# A nanobody against CcgAII

The surface that this nanobody covers on CcgAII, a protein from Enterobacterales, is built from helices and loops. It offers aromatic rings, exposed backbone and several acidic side chains. Every structure here is computed, and every statement about binding is drawn from those models rather than from measurement.

Target sequence: MCEYHDYEIINKYRNIFSELSKTEQSRCGCVYEMYQRNLSTAIDGYLSELTQEDKRKVIQLARAEFDYISPEEITEAIRQNQEDGYCSHGLDPNCCPLGCGDI

Starting nanobody: QVQLVETGGGSVQAGDSLTLSCAASERVLSKLNIGWYRQVPGKEREPVAALSSTGSFRNYADSVEGRFTISRDNAKNTMYLRMSSLKPEDTAVYYCAAYYPDPRRPRKYYWGQGTQVTVSS

Predicted starting complex, target first:
């Protein structure tokens, strides 16, 4: 395994994900859960182009620095929020800026 | 359980600055997403500012953008809201909030008791 290759891959995707993060922050207001979901979905698009070995490393970066969650984790989080009385956006229904507290 | 206590509220004139503080009872603030909310009597509590545990997400309501700054000091286990260029419409009870970023955990919000900010024209 080439250590220089690993360094190059991680830096490339750190730069890409940093720009994605800036874009998603401009779109989500103060709603962190929408940011996390939208950014993670955008990251998934880049993960599909990687070999299994590189994908594993890039996922580790995404989780550590960009709050990445998988599609399966998103689905589970939505299910758990409903059980706990939170809206599908993961917020207290009374404080959800999308109006979920009227349900 | 994390308990949050706000301080720093008060009465000021339009154009003044004010900094709110929120101390956590547990030394876990670096692991939490944090935010500030405000509520005018008779209206819904609204988000003002949010900062994720990693720092990857930092955002503000449009009405306060460029005037307010959220921050945290992990050594003091305290979060802050620095408010400048205050306007009468910023008058509200301000609440600090925190929750764990892990989506596999319940999104339980820990709330402070609130601190009044009053801005006179």

In the starting model, the binder's second binding loop, CDR2, lies against target residues Gln25, Gly29, Cys30, Tyr32, Tyr35 and Asp67. CDR1 also touches the target's Tyr32, while CDR3 reaches toward its Glu33, Ile69, Glu73 and Tyr86. Each variant carries substitutions in the binder, is made from the best design so far and is compared with it.

## CDR2 and CDR3 across the target surface

What happens on changing asparagine 59 to aspartate? Computed binding goes down. Asn59 hydrogen-bonds to the backbone of target Gln25 and Gly29, and the variant has no reliable pose. Aspartate is similar in shape but cannot donate a hydrogen bond, so it may be a poor partner for backbone carbonyls.

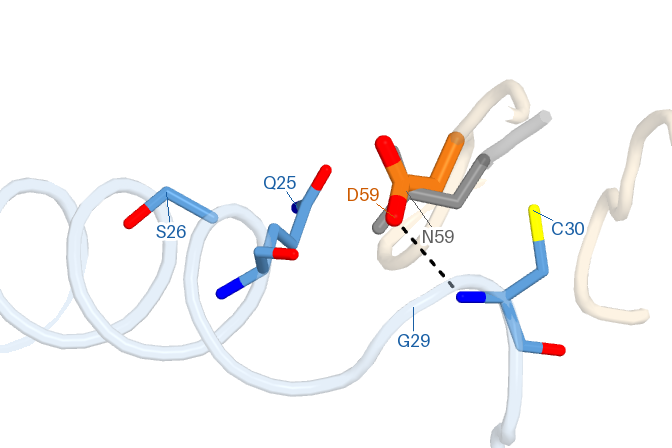
Asparagine 59 to aspartate near Gln25, Gly29 and Cys30, with the old side chain gray, the new one orange and target residues blue. Here and below, any dashes link polar atoms that lie close in one sampled model; the text counts only contacts that most of the models share.

How does the binder respond to changing arginine 58 to proline? The substitution is predicted to be very damaging, and the model cannot place the binder with confidence. Arg58 bonds to target Gln25 through its backbone. Proline lacks an amide hydrogen and restricts backbone shape, either of which could upset that bond.

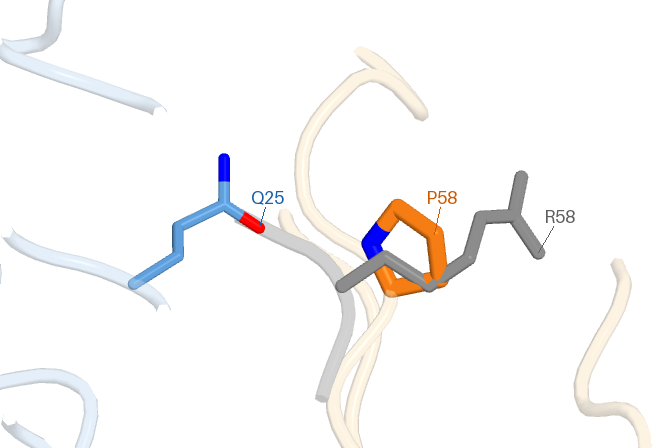
Arginine 58 to proline beside target Gln25, with the variant laid onto the earlier pose.

What follows from changing asparagine 33 to serine, serine 52 to aspartate and arginine 107 to aspartate? Together they are predicted to weaken binding, and the pose becomes uncertain. The binder's Asn33 and Ser52 rest against target Tyr32, while Arg107 forms a salt bridge with target Glu33. Adding negative charge near an acidic surface is a plausible cause, though no single substitution can be blamed.

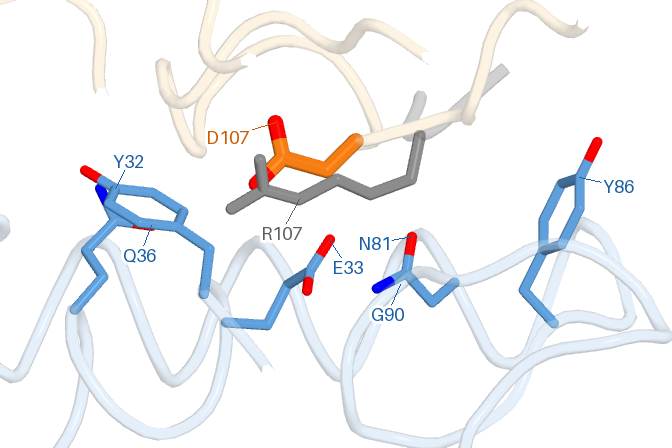
Arginine 107 to aspartate among target Glu33, Asn81, Tyr86 and Gly90.

Does changing threonine 54 to lysine make a difference? Computed binding stays about level, and the variant is not kept. Thr54 hydrogen-bonds to target Asp67, whereas lysine forms a salt bridge with it and reaches the backbone of target Arg63. Losses elsewhere may offset this: the binder's Ser56 gives up bonds to target Ser21 and Tyr35, and its Arg107 loses the salt bridge.

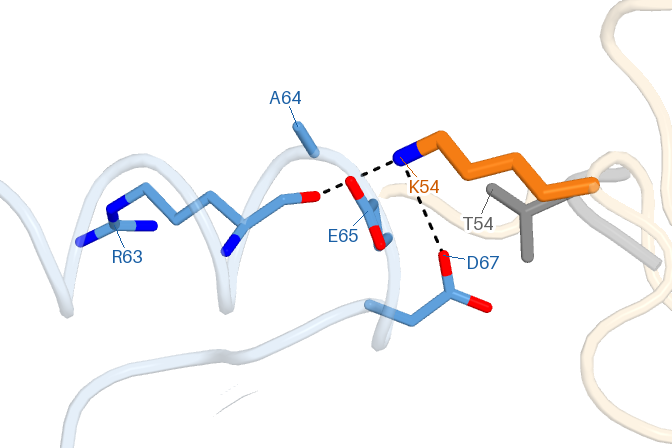
Threonine 54 to lysine near target Arg63, Glu65 and Asp67.

What about changing serine 52 to alanine, phenylalanine 57 to leucine and arginine 107 to phenylalanine? Computed binding falls sharply, with no dependable pose to inspect. Phe57 lies against target Gln25, Cys30, Tyr32 and Tyr35, and leucine may fill that space less well. The variant also removes a hydroxyl near target Tyr32 and the charge paired with target Glu33, so the cause remains open.

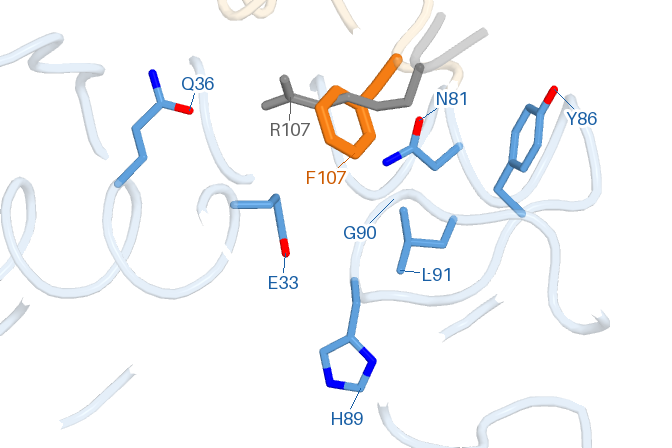
Arginine 107 to phenylalanine among target Glu33, Tyr86, His89 and Gly90.

What is the effect of changing tyrosine 109 to asparagine? It is predicted to be tolerated, with no gain to carry forward. Tyr109 leans on target Leu91, while asparagine finds no lasting partner. The binder's Tyr99 and Arg107 also lose their packing against target Tyr32 and Gly90, respectively, which suggests that these contacts contribute little.

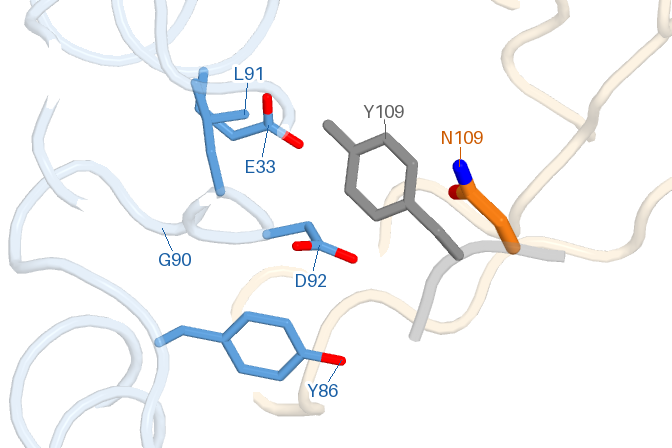
Tyrosine 109 to asparagine near target Tyr86, Gly90 and Leu91.

How does a variant fare that changes serine 56 to proline, tyrosine 99 to lysine and proline 101 to alanine? It is predicted to bind more weakly, and its placement is unclear. Ser56 hydrogen-bonds to target Ser21, Gln25, Tyr35 and Asp67, a network that proline is unlikely to preserve. Tyr99 touches target Tyr32 and Pro101 grazes it, so their replacement may matter too.

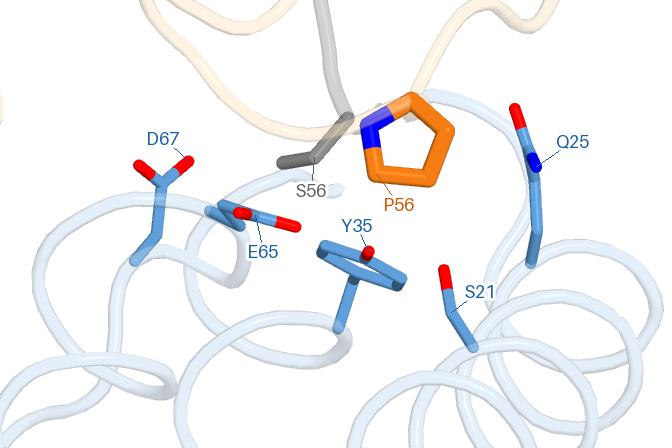
Serine 56 to proline among target Ser21, Gln25, Tyr35 and Asp67.

And what of serine 56 to aspartate, asparagine 59 to leucine and tyrosine 99 to phenylalanine? This set is predicted to weaken binding greatly. No trustworthy pose emerges, but the old contacts suggest possible reasons. Aspartate would put a negative charge beside target Asp67, and leucine cannot reproduce the side-chain bonds from Asn59 to the target backbone.

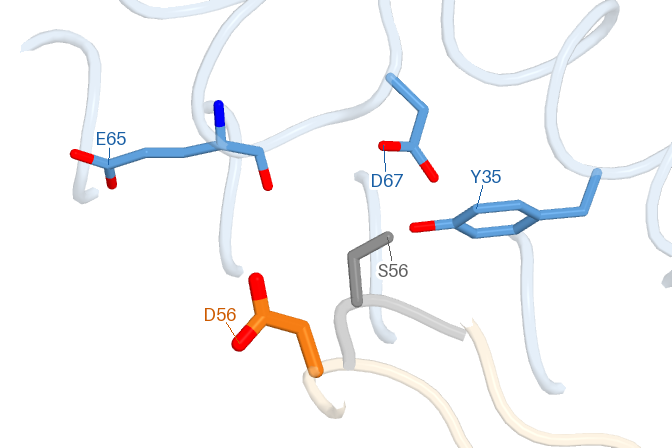
Serine 56 to aspartate near target Tyr35, Glu65 and Asp67, with the variant laid onto the earlier pose.

## The surface around target Gln25 and Tyr35

What comes of changing phenylalanine 57 to tryptophan? Computed binding goes up by a large margin, making this the best design so far. Tryptophan keeps the packing against target Cys30, Tyr32 and Tyr35 and adds a hydrogen bond to the backbone of Gly29. Its broader ring carries an NH donor that phenylalanine lacks, which probably suits a site combining aromatic rings with exposed backbone. Elsewhere, the binder's Ser52 gains a bond to target Asp67, while its Ser56 and Asn59 lose theirs to target Gln25.

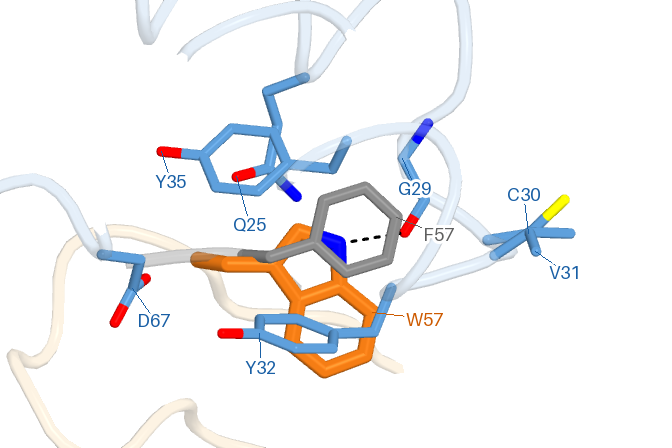
Phenylalanine 57 to tryptophan among target Gly29, Cys30, Tyr32 and Tyr35.

With Trp57 in place, what follows from changing serine 56 to arginine, arginine 58 to tyrosine and arginine 105 to leucine? The combination is predicted to be advantageous and becomes the best design so far. Arg56 trades the serine's hydrogen bonds for a bond to the backbone of target Glu65 and packing against Phe66. Tyr58 keeps the backbone bond to target Gln25 and now also lies against that residue. Arg105 only brushes target Gln80, and leucine has no steady contact. The new CDR2 packing may explain the gain, but this variant cannot apportion the credit.

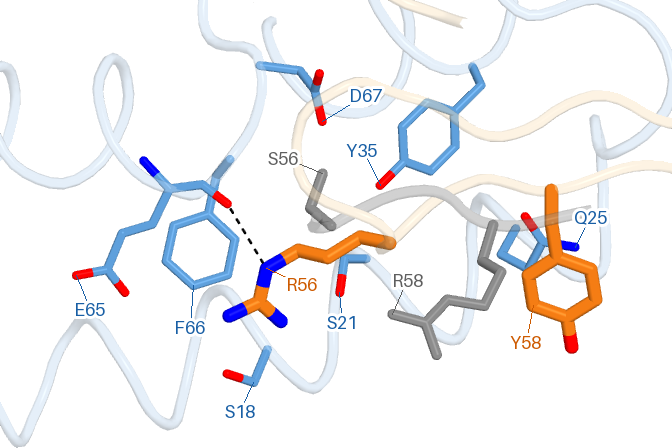
Serine 56 to arginine and arginine 58 to tyrosine near target Gln25, Glu65 and Phe66.

## The acidic patches and target Tyr32

What results from changing threonine 54 to valine, arginine 104 to valine and arginine 107 to leucine? Computed binding drops steeply, and the binder adopts a different pose. In the best design so far, Thr54 bonds to target Asp67, Arg104 pairs with target Glu73, and Arg107 bonds to target Asn81 and the Gly90 backbone. Hydrocarbon side chains can make none of these bonds, which may explain the move. Val54 has no stable contact, Val104 meets target Ile78, and Leu107 skims target Val31 and Glu33.

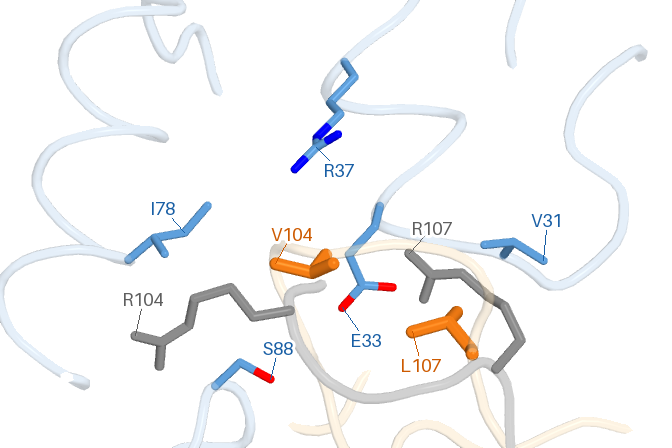
Arginine 104 to valine and arginine 107 to leucine near target Val31, Glu33 and Ile78, with the old binder laid onto the new pose.

How does changing serine 52 to lysine play out? It is predicted to be highly damaging. Lysine still touches target Tyr32, but the pose shifts: the binder's Asn33 leaves that ring, and its Thr54 leaves target Glu65 and Asp67. The long side chain probably lacks room, and new contacts around target Cys28 and Cys30 do not appear to compensate.

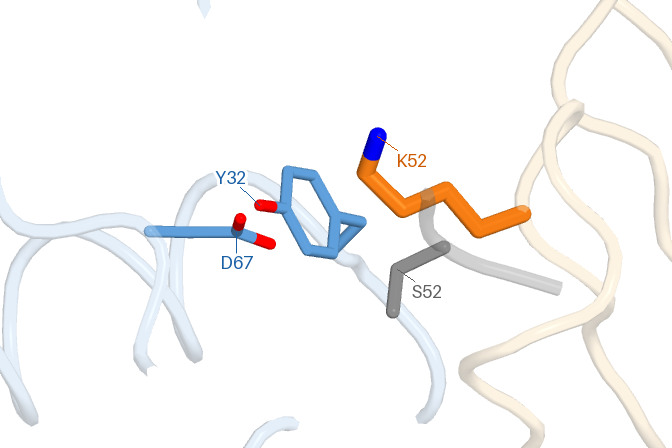
Serine 52 to lysine beside target Tyr32 and Asp67.

What if the substitutions are threonine 54 to leucine, tyrosine 99 to asparagine and proline 101 to histidine? They are predicted to weaken binding. Leu54 lies along target Glu65, Phe66 and Asp67 but lacks threonine's hydrogen bond. His101 stays against target Tyr32 without the backbone bond that Pro101 makes to target Gln36, and position 99 loses an already faint contact. The missing hydrogen bonds may outweigh the added packing.

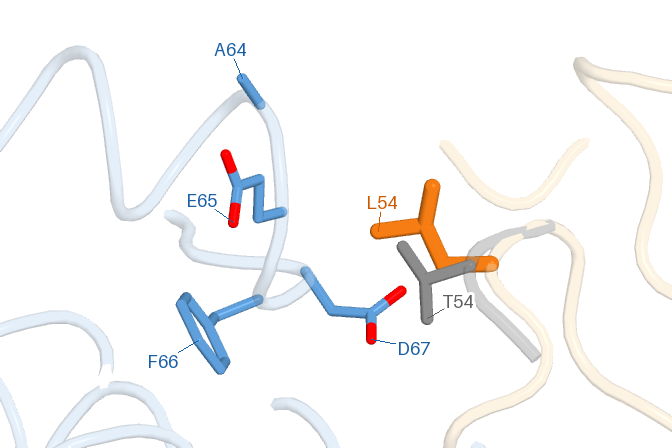
Threonine 54 to leucine along target Glu65, Phe66 and Asp67.

## The flanks at target Gln25 and Glu73

What does changing tyrosine 58 to phenylalanine do? Computed binding is essentially unchanged, and tyrosine stays. Phenylalanine preserves both the backbone bond to target Gln25 and the packing against it, so the tyrosine hydroxyl seems dispensable.

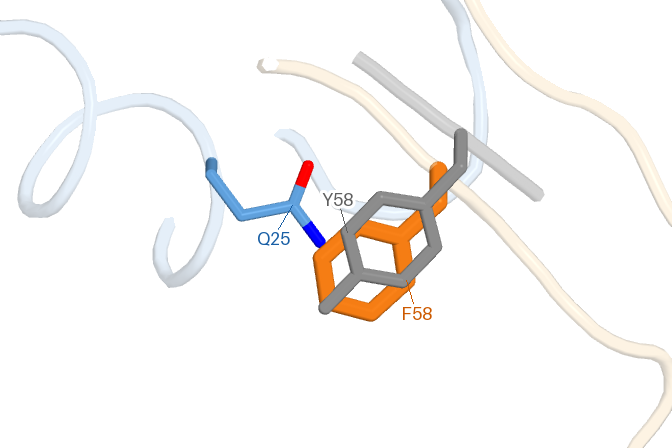
Tyrosine 58 to phenylalanine beside target Gln25.

What happens when the only substitution is arginine 104 to valine? It is predicted to be tolerated, though it is not adopted. The salt bridge with target Glu73 disappears, and valine makes only glancing contact with Glu73 and Gln80. The bridge apparently adds little, so the earlier steep drop involving Val104 more likely arises from positions 54 and 107, or from the combination.

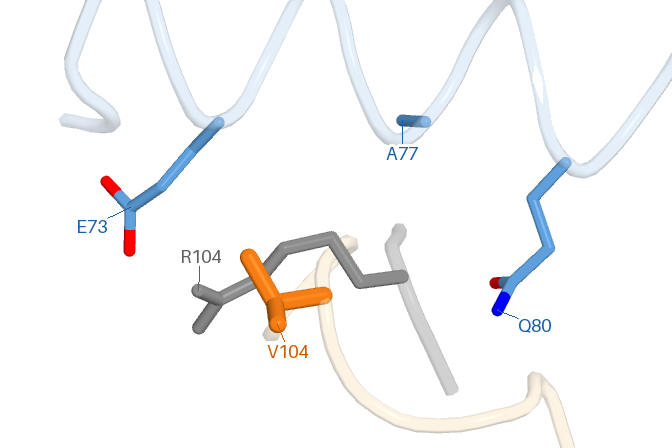
Arginine 104 to valine near target Glu73, Ala77 and Gln80.

How does the design respond to changing tyrosine 58 to serine? Computed binding goes down. Serine retains the backbone bond to target Gln25 but no longer packs against it. Set beside the phenylalanine variant, this suggests that the ring makes a contribution of its own.

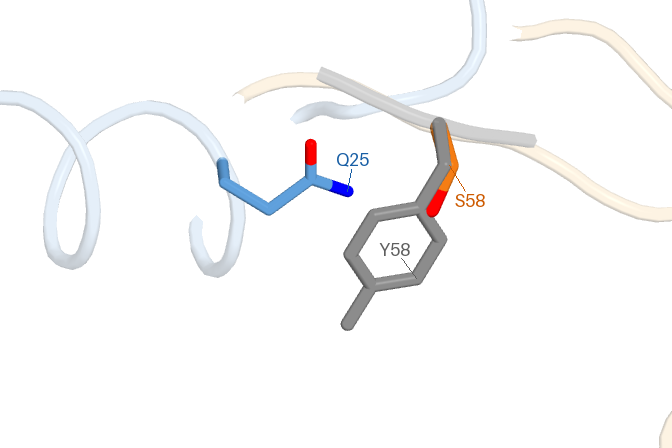
Tyrosine 58 to serine beside target Gln25.

## CDR2 between target Tyr32 and Phe66

What is the outcome of changing serine 52 to threonine? The substitution is predicted to weaken binding greatly. Threonine still meets target Tyr32, yet the binder shifts, with Asn33 and Thr54 losing the same contacts as in the Lys52 variant. Since threonine keeps the hydroxyl and adds only a methyl group, tight space is the likely explanation.

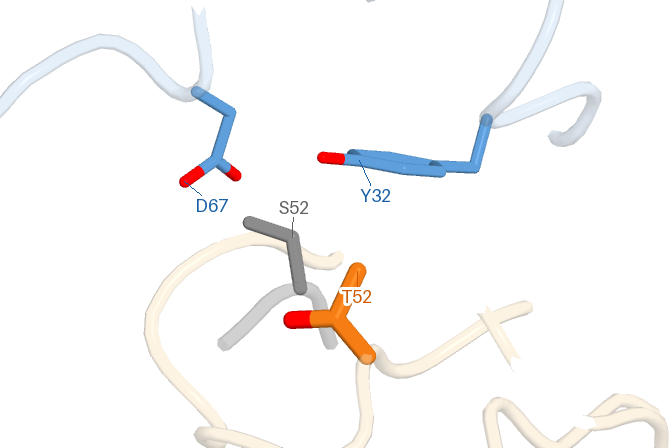
Serine 52 to threonine beside target Tyr32 and Asp67.

Where does changing serine 52 to arginine, arginine 56 to lysine and proline 103 to asparagine lead? Computed binding falls a long way. Arg52 hydrogen-bonds to target Tyr32 and forms a salt bridge with Asp67, but the pose shifts and the binder's Asn33 and Thr54 again lose contacts. Lys56 has no steady partner, and Asn103 exchanges proline's packing against target Ile69 and Ala77 for a faint touch on Glu33. Crowding at position 52 would fit, although the other substitutions may contribute.

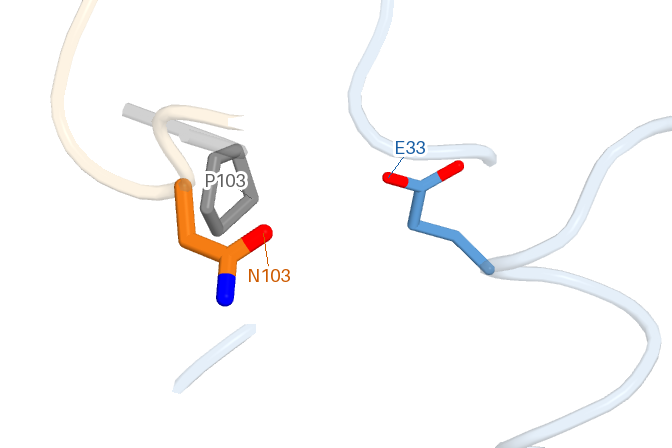
Proline 103 to asparagine near target Glu33, with the old binder laid onto the new pose.

What follows from changing arginine 56 to tyrosine, tyrosine 58 to asparagine and arginine 107 to lysine? The set is predicted to be damaging. Tyr56 bonds to target Ser18 and touches Ser21 and Phe66, but gives up the bond to the Glu65 backbone. Asn58 loses the packing against target Gln25, and Lys107 stays on target Tyr86 and Gly90 without arginine's hydrogen bonds. The bond to target Asp67 also passes from the binder's Thr54 to its Ser53. Losing the ring at 58 echoes the serine variant, but is not isolated here.

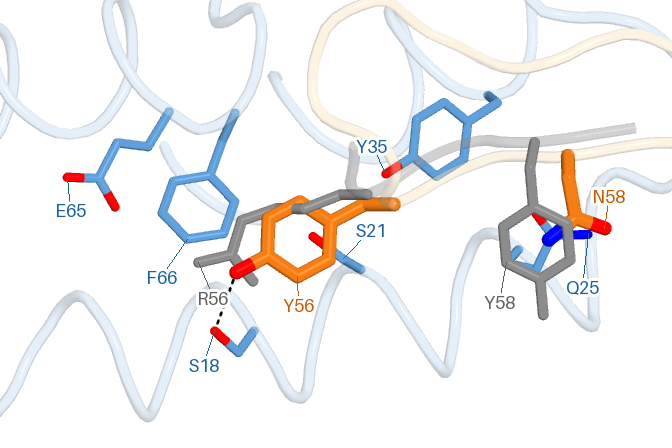
Arginine 56 to tyrosine and tyrosine 58 to asparagine near target Ser18, Ser21, Gln25 and Phe66.

## The whole interface

The best design overall combines phenylalanine 57 to tryptophan with serine 56 to arginine, arginine 58 to tyrosine and arginine 105 to leucine. It is predicted to bind much more strongly than the starting nanobody, and its interface is modelled with moderate confidence.

Final nanobody: QVQLVETGGGSVQAGDSLTLSCAASERVLSKLNIGWYRQVPGKEREPVAALSSTGRWYNYADSVEGRFTISRDNAKNTMYLRMSSLKPEDTAVYYCAAYYPDPRLPRKYYWGQGTQVTVSS

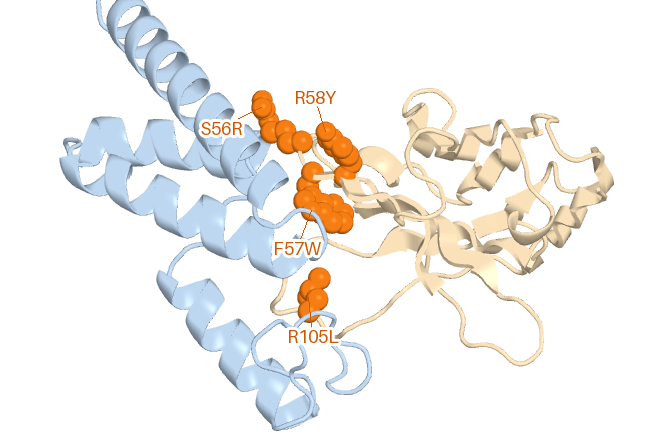
The final complex, with the target pale blue, the binder pale orange and side chains that differ from the start as orange spheres.

The predictions favor a binder anchored by CDR2. The clearest gain comes from tryptophan at 57, which lies against target Val31, Tyr32 and Tyr35 while bonding to the Gly29 backbone. Position 58 does best with an aromatic ring against target Gln25, either tyrosine or phenylalanine. Position 52 favors a small serine beside target Tyr32, and position 59 favors asparagine over aspartate. At 54, threonine and lysine both engage target Asp67 and fare about equally.

Arginine at 56 and 107 and proline at 101 and 103 also contact the target in the favored design, but the evidence for them comes only from combined substitutions. Binder positions 104 and 109 appear more forgiving, since each can give up a contact at little predicted cost.

The predictions argue against extra bulk at 52, proline or a small polar side chain at 58, and aspartate at 59. More tentatively, they discourage placing negative charge near the target's acidic residues or replacing several polar contacts at once with hydrocarbon side chains.